# A nanobody against large ribosomal subunit protein uL22

The target was large ribosomal subunit protein uL22 from Chloroflexota.

Target sequence: MPAVAKIKNTGVSVRKVKPLIDLIRGKTVTEAVGILSFMPSPTAFQLLKLLKSANANAENEILSGSNESLIITSIFANEGPRTKRFRPRARGRVSRISRRNSHVTVVLDDKEN

Starting nanobody, numbered sequentially like the target: QVQLVESGGGVVQPGRSLRLSCAASGFTGRVIAMGWYRQAPGKQRELVASIDEFVNIINYADSVKGRFTISRDNSKNTMYLQMNSLKPEDTAVYYCARRDLVDEDNYELELYWGQGTQVTVSS

This is the structural model for those sequences.
Amino acid sequence: MPAVAKIKNTGVSVRKVKPLIDLIRGKTVTEAVGILSFMPSPTAFQLLKLLKSANANAENEILSGSNESLIITSIFANEGPRTKRFRPRARGRVSRISRRNSHVTVVLDDKEN
Amino acid sequence: QVQLVESGGGVVQPGRSLRLSCAASGFTGRVIAMGWYRQAPGKQRELVASIDEFVNIINYADSVKGRFTISRDNSKNTMYLQMNSLKPEDTAVYYCARRDLVDEDNYELELYWGQGTQVTVSS
């Protein structure tokens, strides 16, 4: 049975997260962690958190094989709700800033099963 | 001041072993990952081995699996790379790398590098 995890409201747009998603899709969890662990990007850390959650779910489901055999069979991002913020500006002005958001879902499964 | 200091490099014959050390000092952040990279002349720096403390996963490059072993001695704040069955293709400058979480509330991360130690495998 595949293990699934989601992270909501990453604080970054789908376009910003997609290159990292594409980098790790199809890799083993071990390989993906090795790639993400040394990236200083907060986006990479969000994906690392997602993989930690997915790996813990895989352990709970008692998937056969080790973490070395778990593969990221699916990973994708969807748009999330925009976050609206107000920033103080000089002379009492306030500007409205809209921040795009994303949700990322990952599916782990055994290499042969 | 934060500092990563590599040691243990040298010139060895093929088939021999070396043990690299990376001593860390002055760090106050929470370690997320530590690892070894290497760079041969004219090539890009590549990951050799890593320990991710956040996910608890050890990773090795395919070219070194079964020959190299990464480990850490927390009492000495030192990371090691045991390199067995060395090949001429392992010749490179080896760098210690460390990634810390330096601001837990804002997820601010820092990546630190050592100065490198030369490993040369030749007859």
């Amino acid at each position: 049975m595949p293990a699934v995890a989601k992270i909501k409201n990453t604080g970054v747009s789908v376009r910003k997260v997609k290159p990292l998603i594409d980098l790790i899709r199809g890799k083993t969890v071990t390989e993906a962690v090795g790639i993400l662990s040394f990236m200083p990007s907060p986006t990479a850390f969000q994906l690392l958190k997602l993989l930690k959650s997915a790996n813990a779910n895989a352990e709970n489901e008692i998937l056969s094989g080790s973490n070395e055999s778990l593969i990221i069979t699916s990973i994708f991002a969807n748009e999330g709700p925009r976050t609206k913020r107000f920033r103080p500006r000089a002379r009492g002005r306030v500007s409205r800033i809209s921040r795009r958001n994303s949700h990322v879902t990952v599916v782990l499964d055994d290499k042969e099963n | 001041q934060v500092q990563l200091v590599e040691s243990g490099g040298g010139v060895v014959q093929p088939g021999r072993s070396l043990r690299l050390s990376c001593a860390a000092s002055g760090f106050t952040g929470r370690v997320i990952a530590m690892g070894w990279y290497r760079q041969a002349p004219g090539k890009q720096r590549e990951l050799v081995a890593s320990i991710d403390e956040f996910v608890n996963i050890i990773n090795y490059a395919d070219s070194v699996k079964g020959r190299f072993t990464i480990s850490r001695d927390n009492s000495k704040n030192t990371m090691y790379l045991q390199m067995n069955s060395l090949k001429p293709e392992d010749t490179a400058v080896y760098y210690c790398a460390r990634r810390d979480l330096v601001d837990e509330d804002n997820y601010e991360l820092e990546l630190y590098w050592g100065q490198g130690t030369q490993v040369t495998v030749s007859s």

All structures here were predicted, and every judgment about binding was computed from their interfaces rather than measured.

## The CDR2 and CDR3 flanks

The first variant made the substitution V55Y in the binder's CDR2, where valine lay against target V33, L48 and K52. It ranked worse than the starting design, which remained the baseline. The model could not place this variant confidently, so poor room for the larger ring was only a possible explanation.

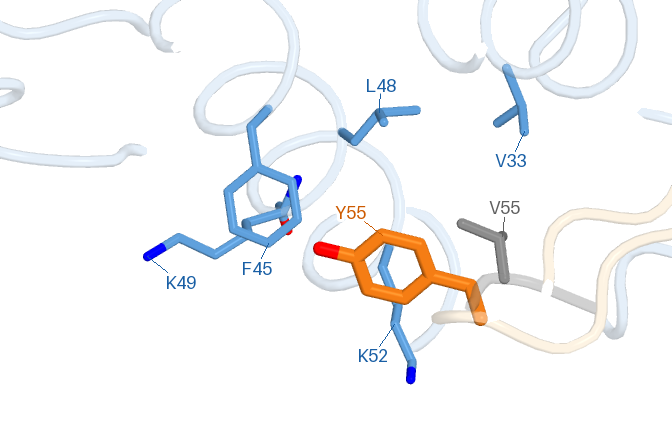
V55Y is shown near target V33, F45, L48, K49 and K52, with the old side chain gray, the new one orange and target residues blue. Here and below, any dashes link polar atoms that lie close in one sampled model; only those that persist from model to model count as bonds in the text.

In CDR3, L109V shortened a leucine that rested on target P40. Predicted affinity was essentially unchanged, and the baseline stayed. Valine touched target F45 instead, suggesting that a nonpolar side chain here could use either neighbor.

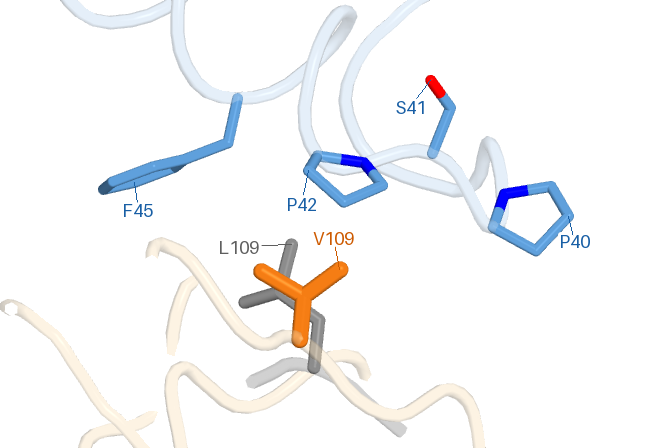
L109V is shown with target P40, S41, P42 and F45.

## Around target S37 and F38

A33N put an amide in place of the CDR1 alanine that sat against target S37 and F38. The substitution was computed to be strongly unfavorable. No reliable binding arrangement emerged; a space suited to a methyl group may have been too tight for asparagine.

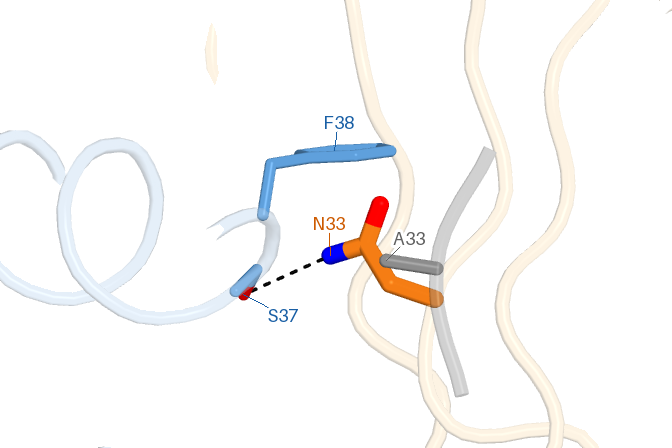
A33N is shown beside target S37 and F38.

D52N removed the charge from a CDR2 aspartate that contacted target V33 and S37 and hydrogen-bonded to the serine. This variant ranked better and became the baseline. Asparagine kept the V33 contact and the hydrogen bond, while several contacts shifted elsewhere, with binder L47 now meeting target F38. Burying a carboxylate means stripping away tightly held water, so a neutral amide of similar shape probably made the same bond at lower cost.

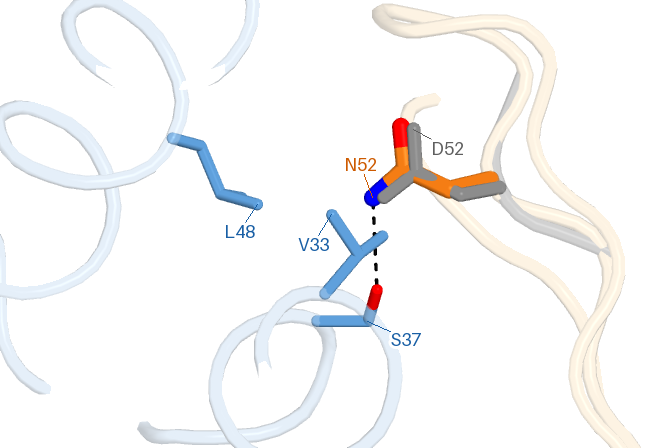
D52N is shown with target V33, S37 and L48.

G35I added a branched side chain to a CDR1 glycine that only grazed target F38. By the model, the variant was much less likely to bind. It had no dependable placement on the target. Glycine may have left room that F38 or the nanobody's own fold required, a role that needs little direct contact.

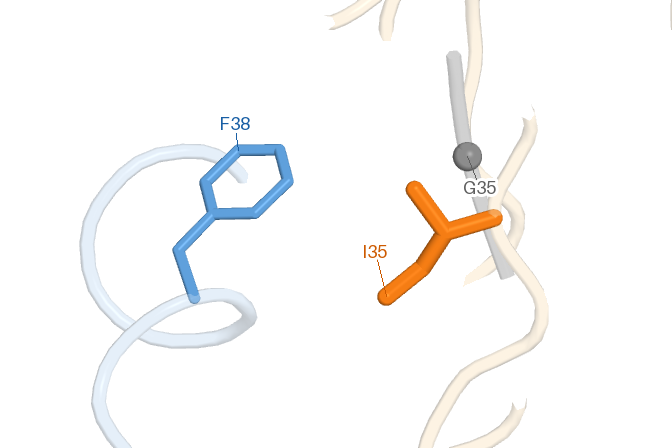
G35I is shown next to target F38.

## The target helix from F45 to K52

F54V trimmed a CDR2 phenylalanine that spread over target F45, L48, K49 and K52 and made a backbone hydrogen bond to K52. It ranked about level with the baseline and was not kept. Valine retained only the F45 and L48 contacts, which suggested that covering this nonpolar patch was enough.

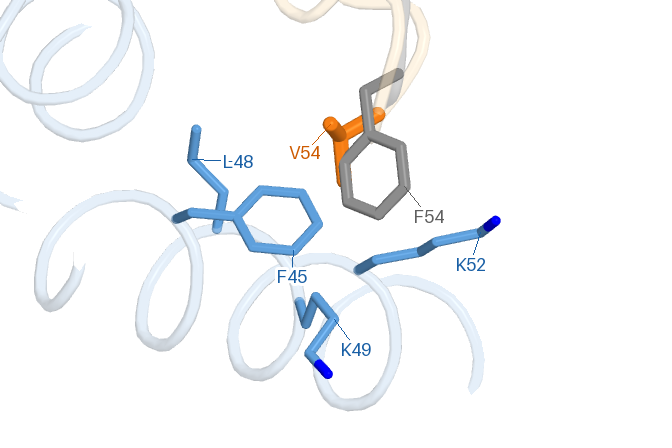
F54V is shown against target F45, L48, K49 and K52.

Y107D replaced a CDR3 tyrosine that, in the baseline, leaned on target F45. Predicted affinity increased, and the substitution was carried forward with D52N. Aspartate still touched F45 and added a hydrogen bond to target Q46 and a salt bridge with K49. Those polar partners plausibly made an acid comfortable here, although removing the bulky tyrosine could also have supplied the benefit.

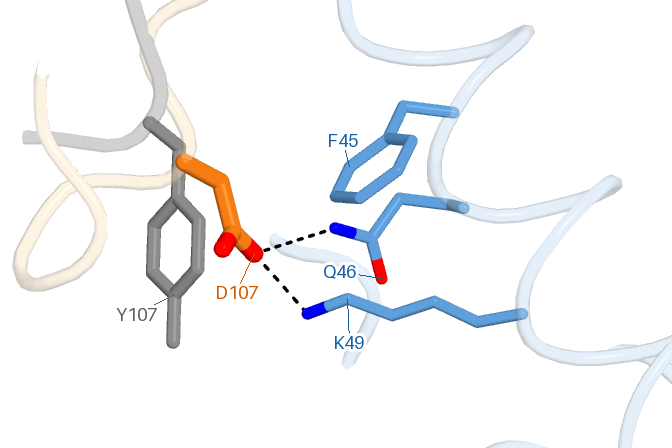
Y107D is shown with target F45, Q46 and K49.

F54D placed an acid where the binder's phenylalanine covered target F45, L48, K49 and K52. The change was expected to hurt, so phenylalanine stayed. Aspartate kept only the backbone hydrogen bond to K52, and binder D107 lost its bond to target Q46. The nearby lysines formed no salt bridge with the new acid. Together with the tolerated valine, this pointed to a need for nonpolar contact at position 54.

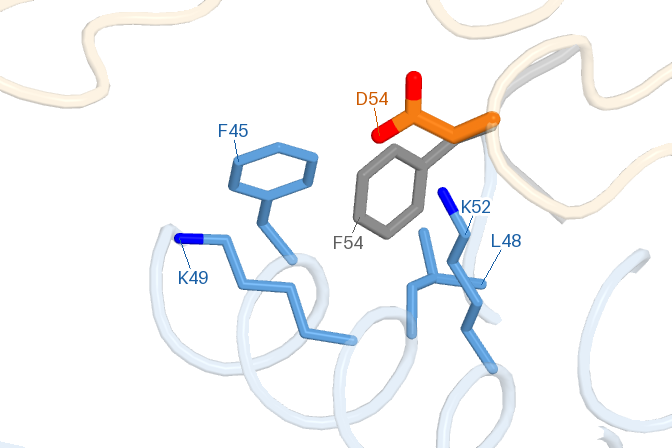
F54D is shown against target F45, L48, K49 and K52.

## Target F38 and the adjoining loop

M34V altered a CDR1 methionine that had only marginal contact with target F38. It was computed to be neutral and was not adopted. Valine was equally peripheral, consistent with a side chain that usually points into the nanobody's core.

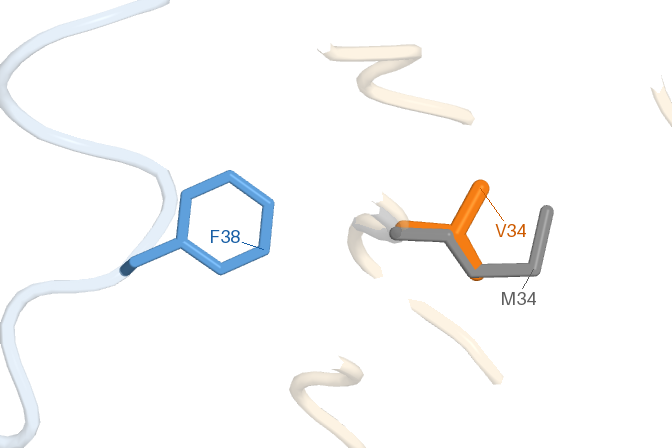
M34V is shown near target F38.

N52F exchanged the binder asparagine that touched target V33 and hydrogen-bonded to S37 for an aromatic residue. It ranked far worse than the baseline. The ring contacted target V33, G34, S37 and F38, but the hydrogen bond disappeared. Binder L47, A97 and R99 also lost contacts with target G34, F38 and L36, respectively. The added bulk probably disturbed the surrounding fit while depriving the serine of a partner.

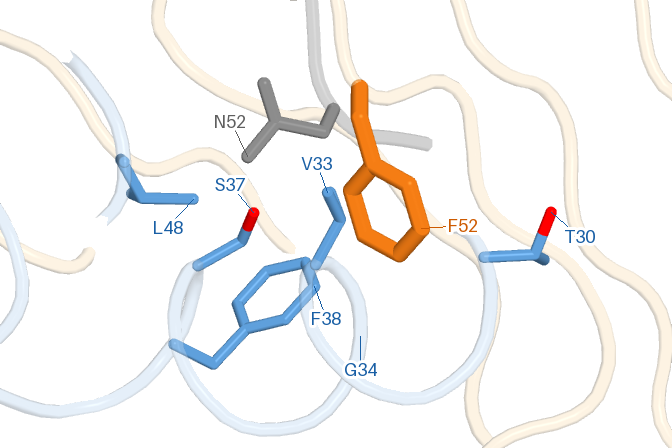
N52F is shown among target T30, V33, G34, S37, F38 and L48.

A33P introduced proline at the CDR1 alanine nestled against target S37 and F38. Predicted affinity decreased sharply, and the complex could not be modelled with confidence. Proline restricts the backbone and removes its amide hydrogen, but the similar result with asparagine suggested a shared cause: little room for anything beyond alanine.

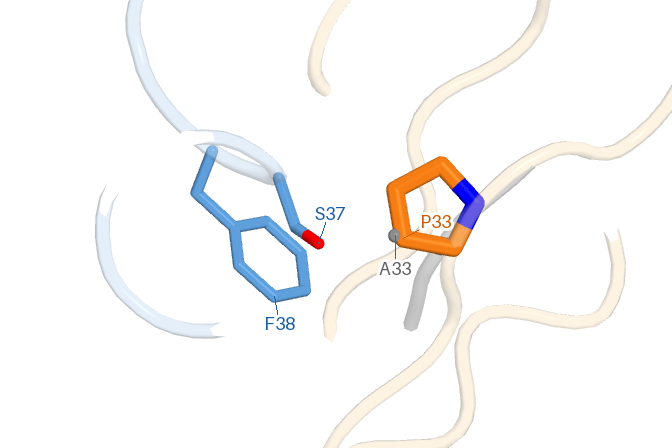
A33P is shown beside target S37 and F38.

R99N shortened a CDR3 arginine that lay on target F38 and hydrogen-bonded to the backbone of L36, S37, M39 and S41. The substitution was computed to be favorable and joined D52N and Y107D in the baseline. Asparagine kept the F38 contact and the bonds to S37 and M39, while binder L109 and L111 gained contact with target P40. Removing a long, charged side chain may have let CDR3 settle against this loop, outweighing the lost bonds.

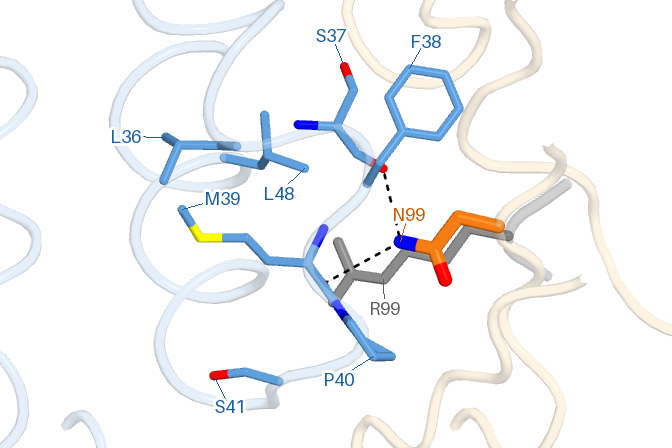
R99N is shown with target L36 through S41 and L48.

## CDR3 against target P40, P42 and F45

L109K put a positive charge where the binder's leucine touched target P40 and F45. The model judged this variant much less likely to bind. Lysine retained only F45; binder N99 also lost its bond to the target M39 backbone, and binder L101 parted from F45. Since valine had earlier given up P40 without penalty, the likelier problem was a charge on this nonpolar surface.

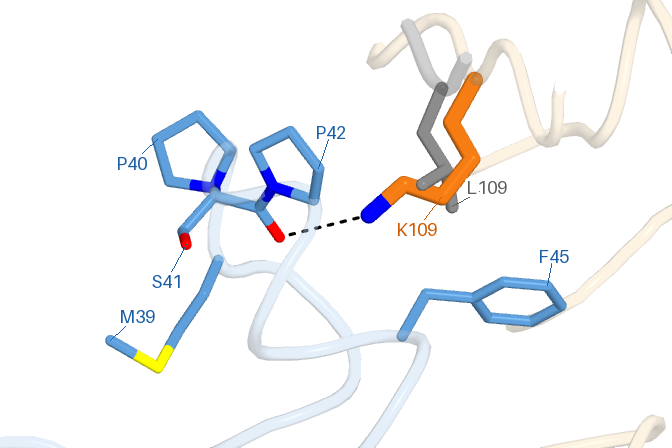
L109K is shown with target M39, P40, S41, P42 and F45.

D107H replaced the binder aspartate that contacted target P42 and F45, hydrogen-bonded to Q46 and paired with K49. The ranking hardly moved, and aspartate was retained. Histidine kept the P42 and F45 contacts but neither polar interaction. The salt bridge therefore looked dispensable, and the earlier gain may have owed more to replacing tyrosine with something smaller.

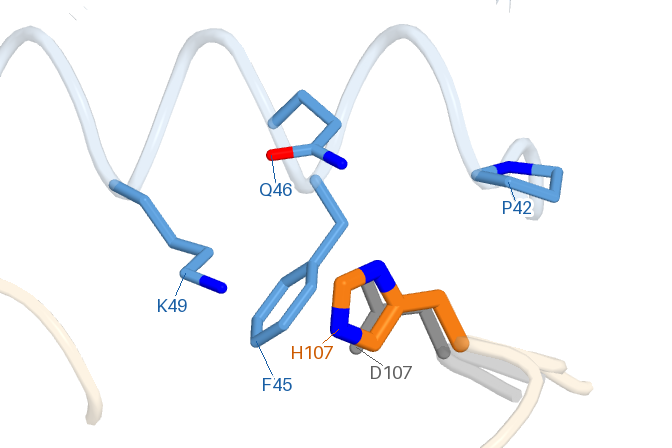
D107H is shown with target P42, F45, Q46 and K49.

L109F enlarged the binder leucine lying on target P40 and F45. Predicted affinity stayed about the same, leaving the baseline in place. The ring extended to target S41 and P42 as well, but binder L101 and D107 lost contact with F45. Gains and losses may have cancelled at a position that seemed more sensitive to polarity than to size.

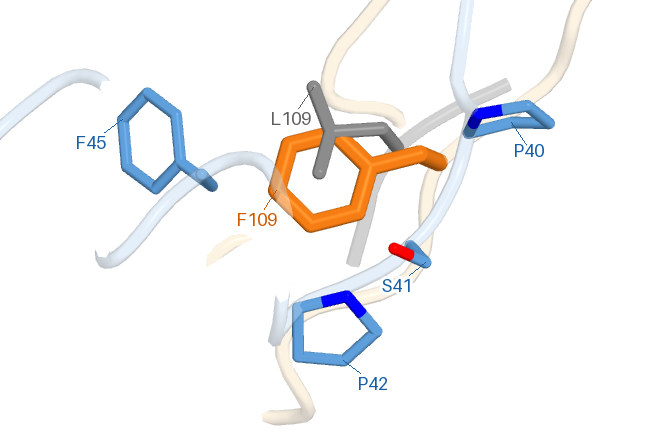
L109F is shown against target P40, S41, P42 and F45.

## Along the target from V29 to M39

N59R lengthened a CDR2 asparagine that touched target T30 and G34. It was expected neither to help nor to hurt and was set aside. Arginine contacted T30 and E31 on the target without forming a salt bridge. Bringing opposite charges near each other was apparently not enough to give an advantage.

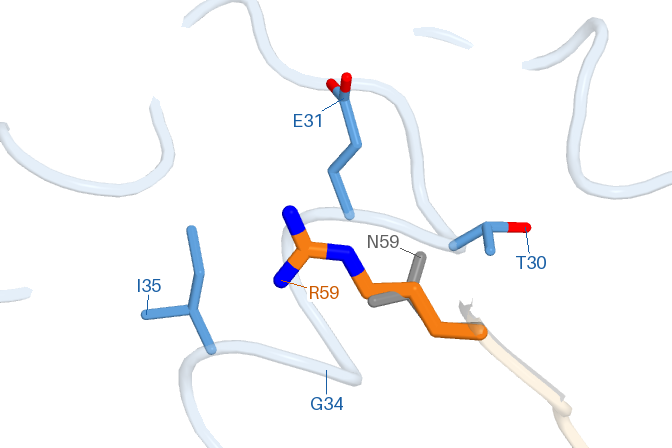
N59R is shown near target T30, E31, G34 and I35.

V55W placed tryptophan at the CDR2 valine, which in this baseline touched only target K52. The variant ranked worse. Tryptophan reached target V29, V33, L51, K52 and N55, but binder F54 lost target L48 and binder D107 lost its bond to target Q46. As tyrosine may have done, the large ring probably compromised its neighbors' fit despite its own broad contact.

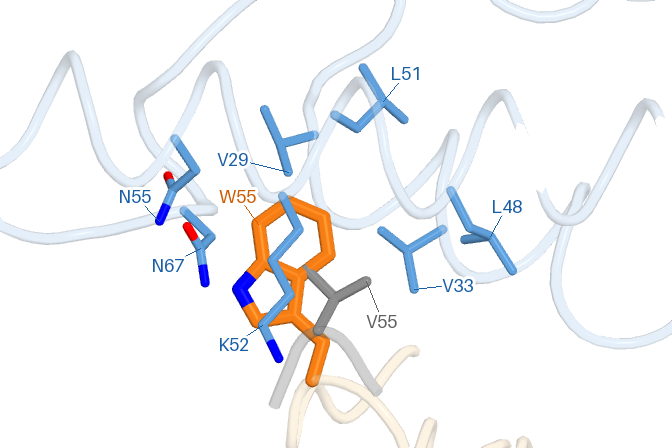
V55W is shown among target V29, V33, L48, L51, K52, N55 and N67.

N99V removed the CDR3 amide that hydrogen-bonded to the backbone of target S37 and M39 and rested on F38. The variant was about as likely to bind, by the model, and asparagine stayed. Valine kept the F38 contact without those bonds, suggesting that asparagine's advantage over arginine lay mainly in being compact and uncharged.

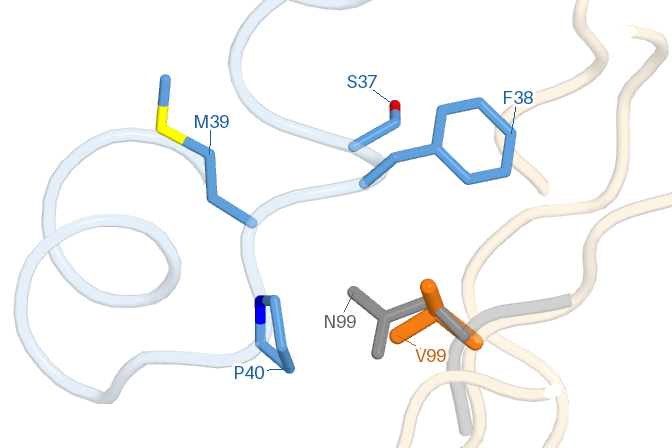
N99V is shown with target S37, F38, M39 and P40.

## The whole interface

The best design carried D52N, R99N and Y107D. It ranked far better than the start, and its interface was predicted with confidence.

Final sequence: QVQLVESGGGVVQPGRSLRLSCAASGFTGRVIAMGWYRQAPGKQRELVASINEFVNIINYADSVKGRFTISRDNSKNTMYLQMNSLKPEDTAVYYCARNDLVDEDNDELELYWGQGTQVTVSS

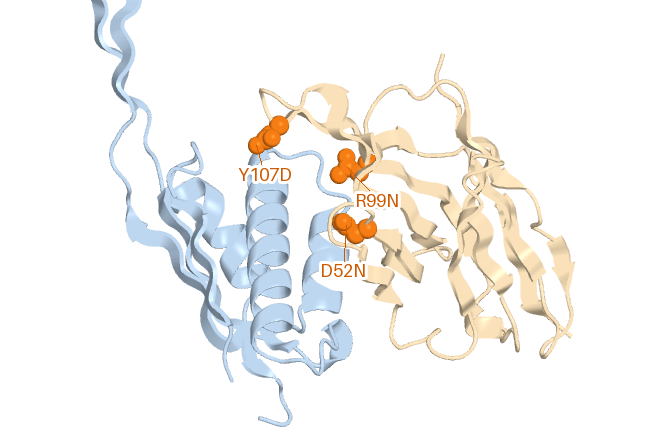
The final complex is shown with the target pale blue, the binder pale orange and side chains that differ from the start as orange spheres.

The predictions favored a close, largely uncharged fit around target S37 and F38, with binder A33, Y37, L47, S50, A97, N99 and L111 surrounding the phenylalanine. Among the residues tried, they preferred alanine at binder position 33, glycine at 35, a neutral hydrogen-bonding asparagine at 52, and a compact, uncharged asparagine or valine at 99.

Across target P40, F45 and L48, they favored nonpolar side chains with some freedom of size: phenylalanine or valine at binder position 54, and leucine, valine or phenylalanine at 109. Position 107 suited a polar residue smaller than tyrosine, with or without a salt bridge.

The predictions argued against added bulk at binder positions 33, 35 and 52, large aromatics at 55, acids at 52 and 54, and long, positively charged side chains at 99 and 109. Overall, they rewarded side chains that left their neighbors well seated over those that simply touched more of the target.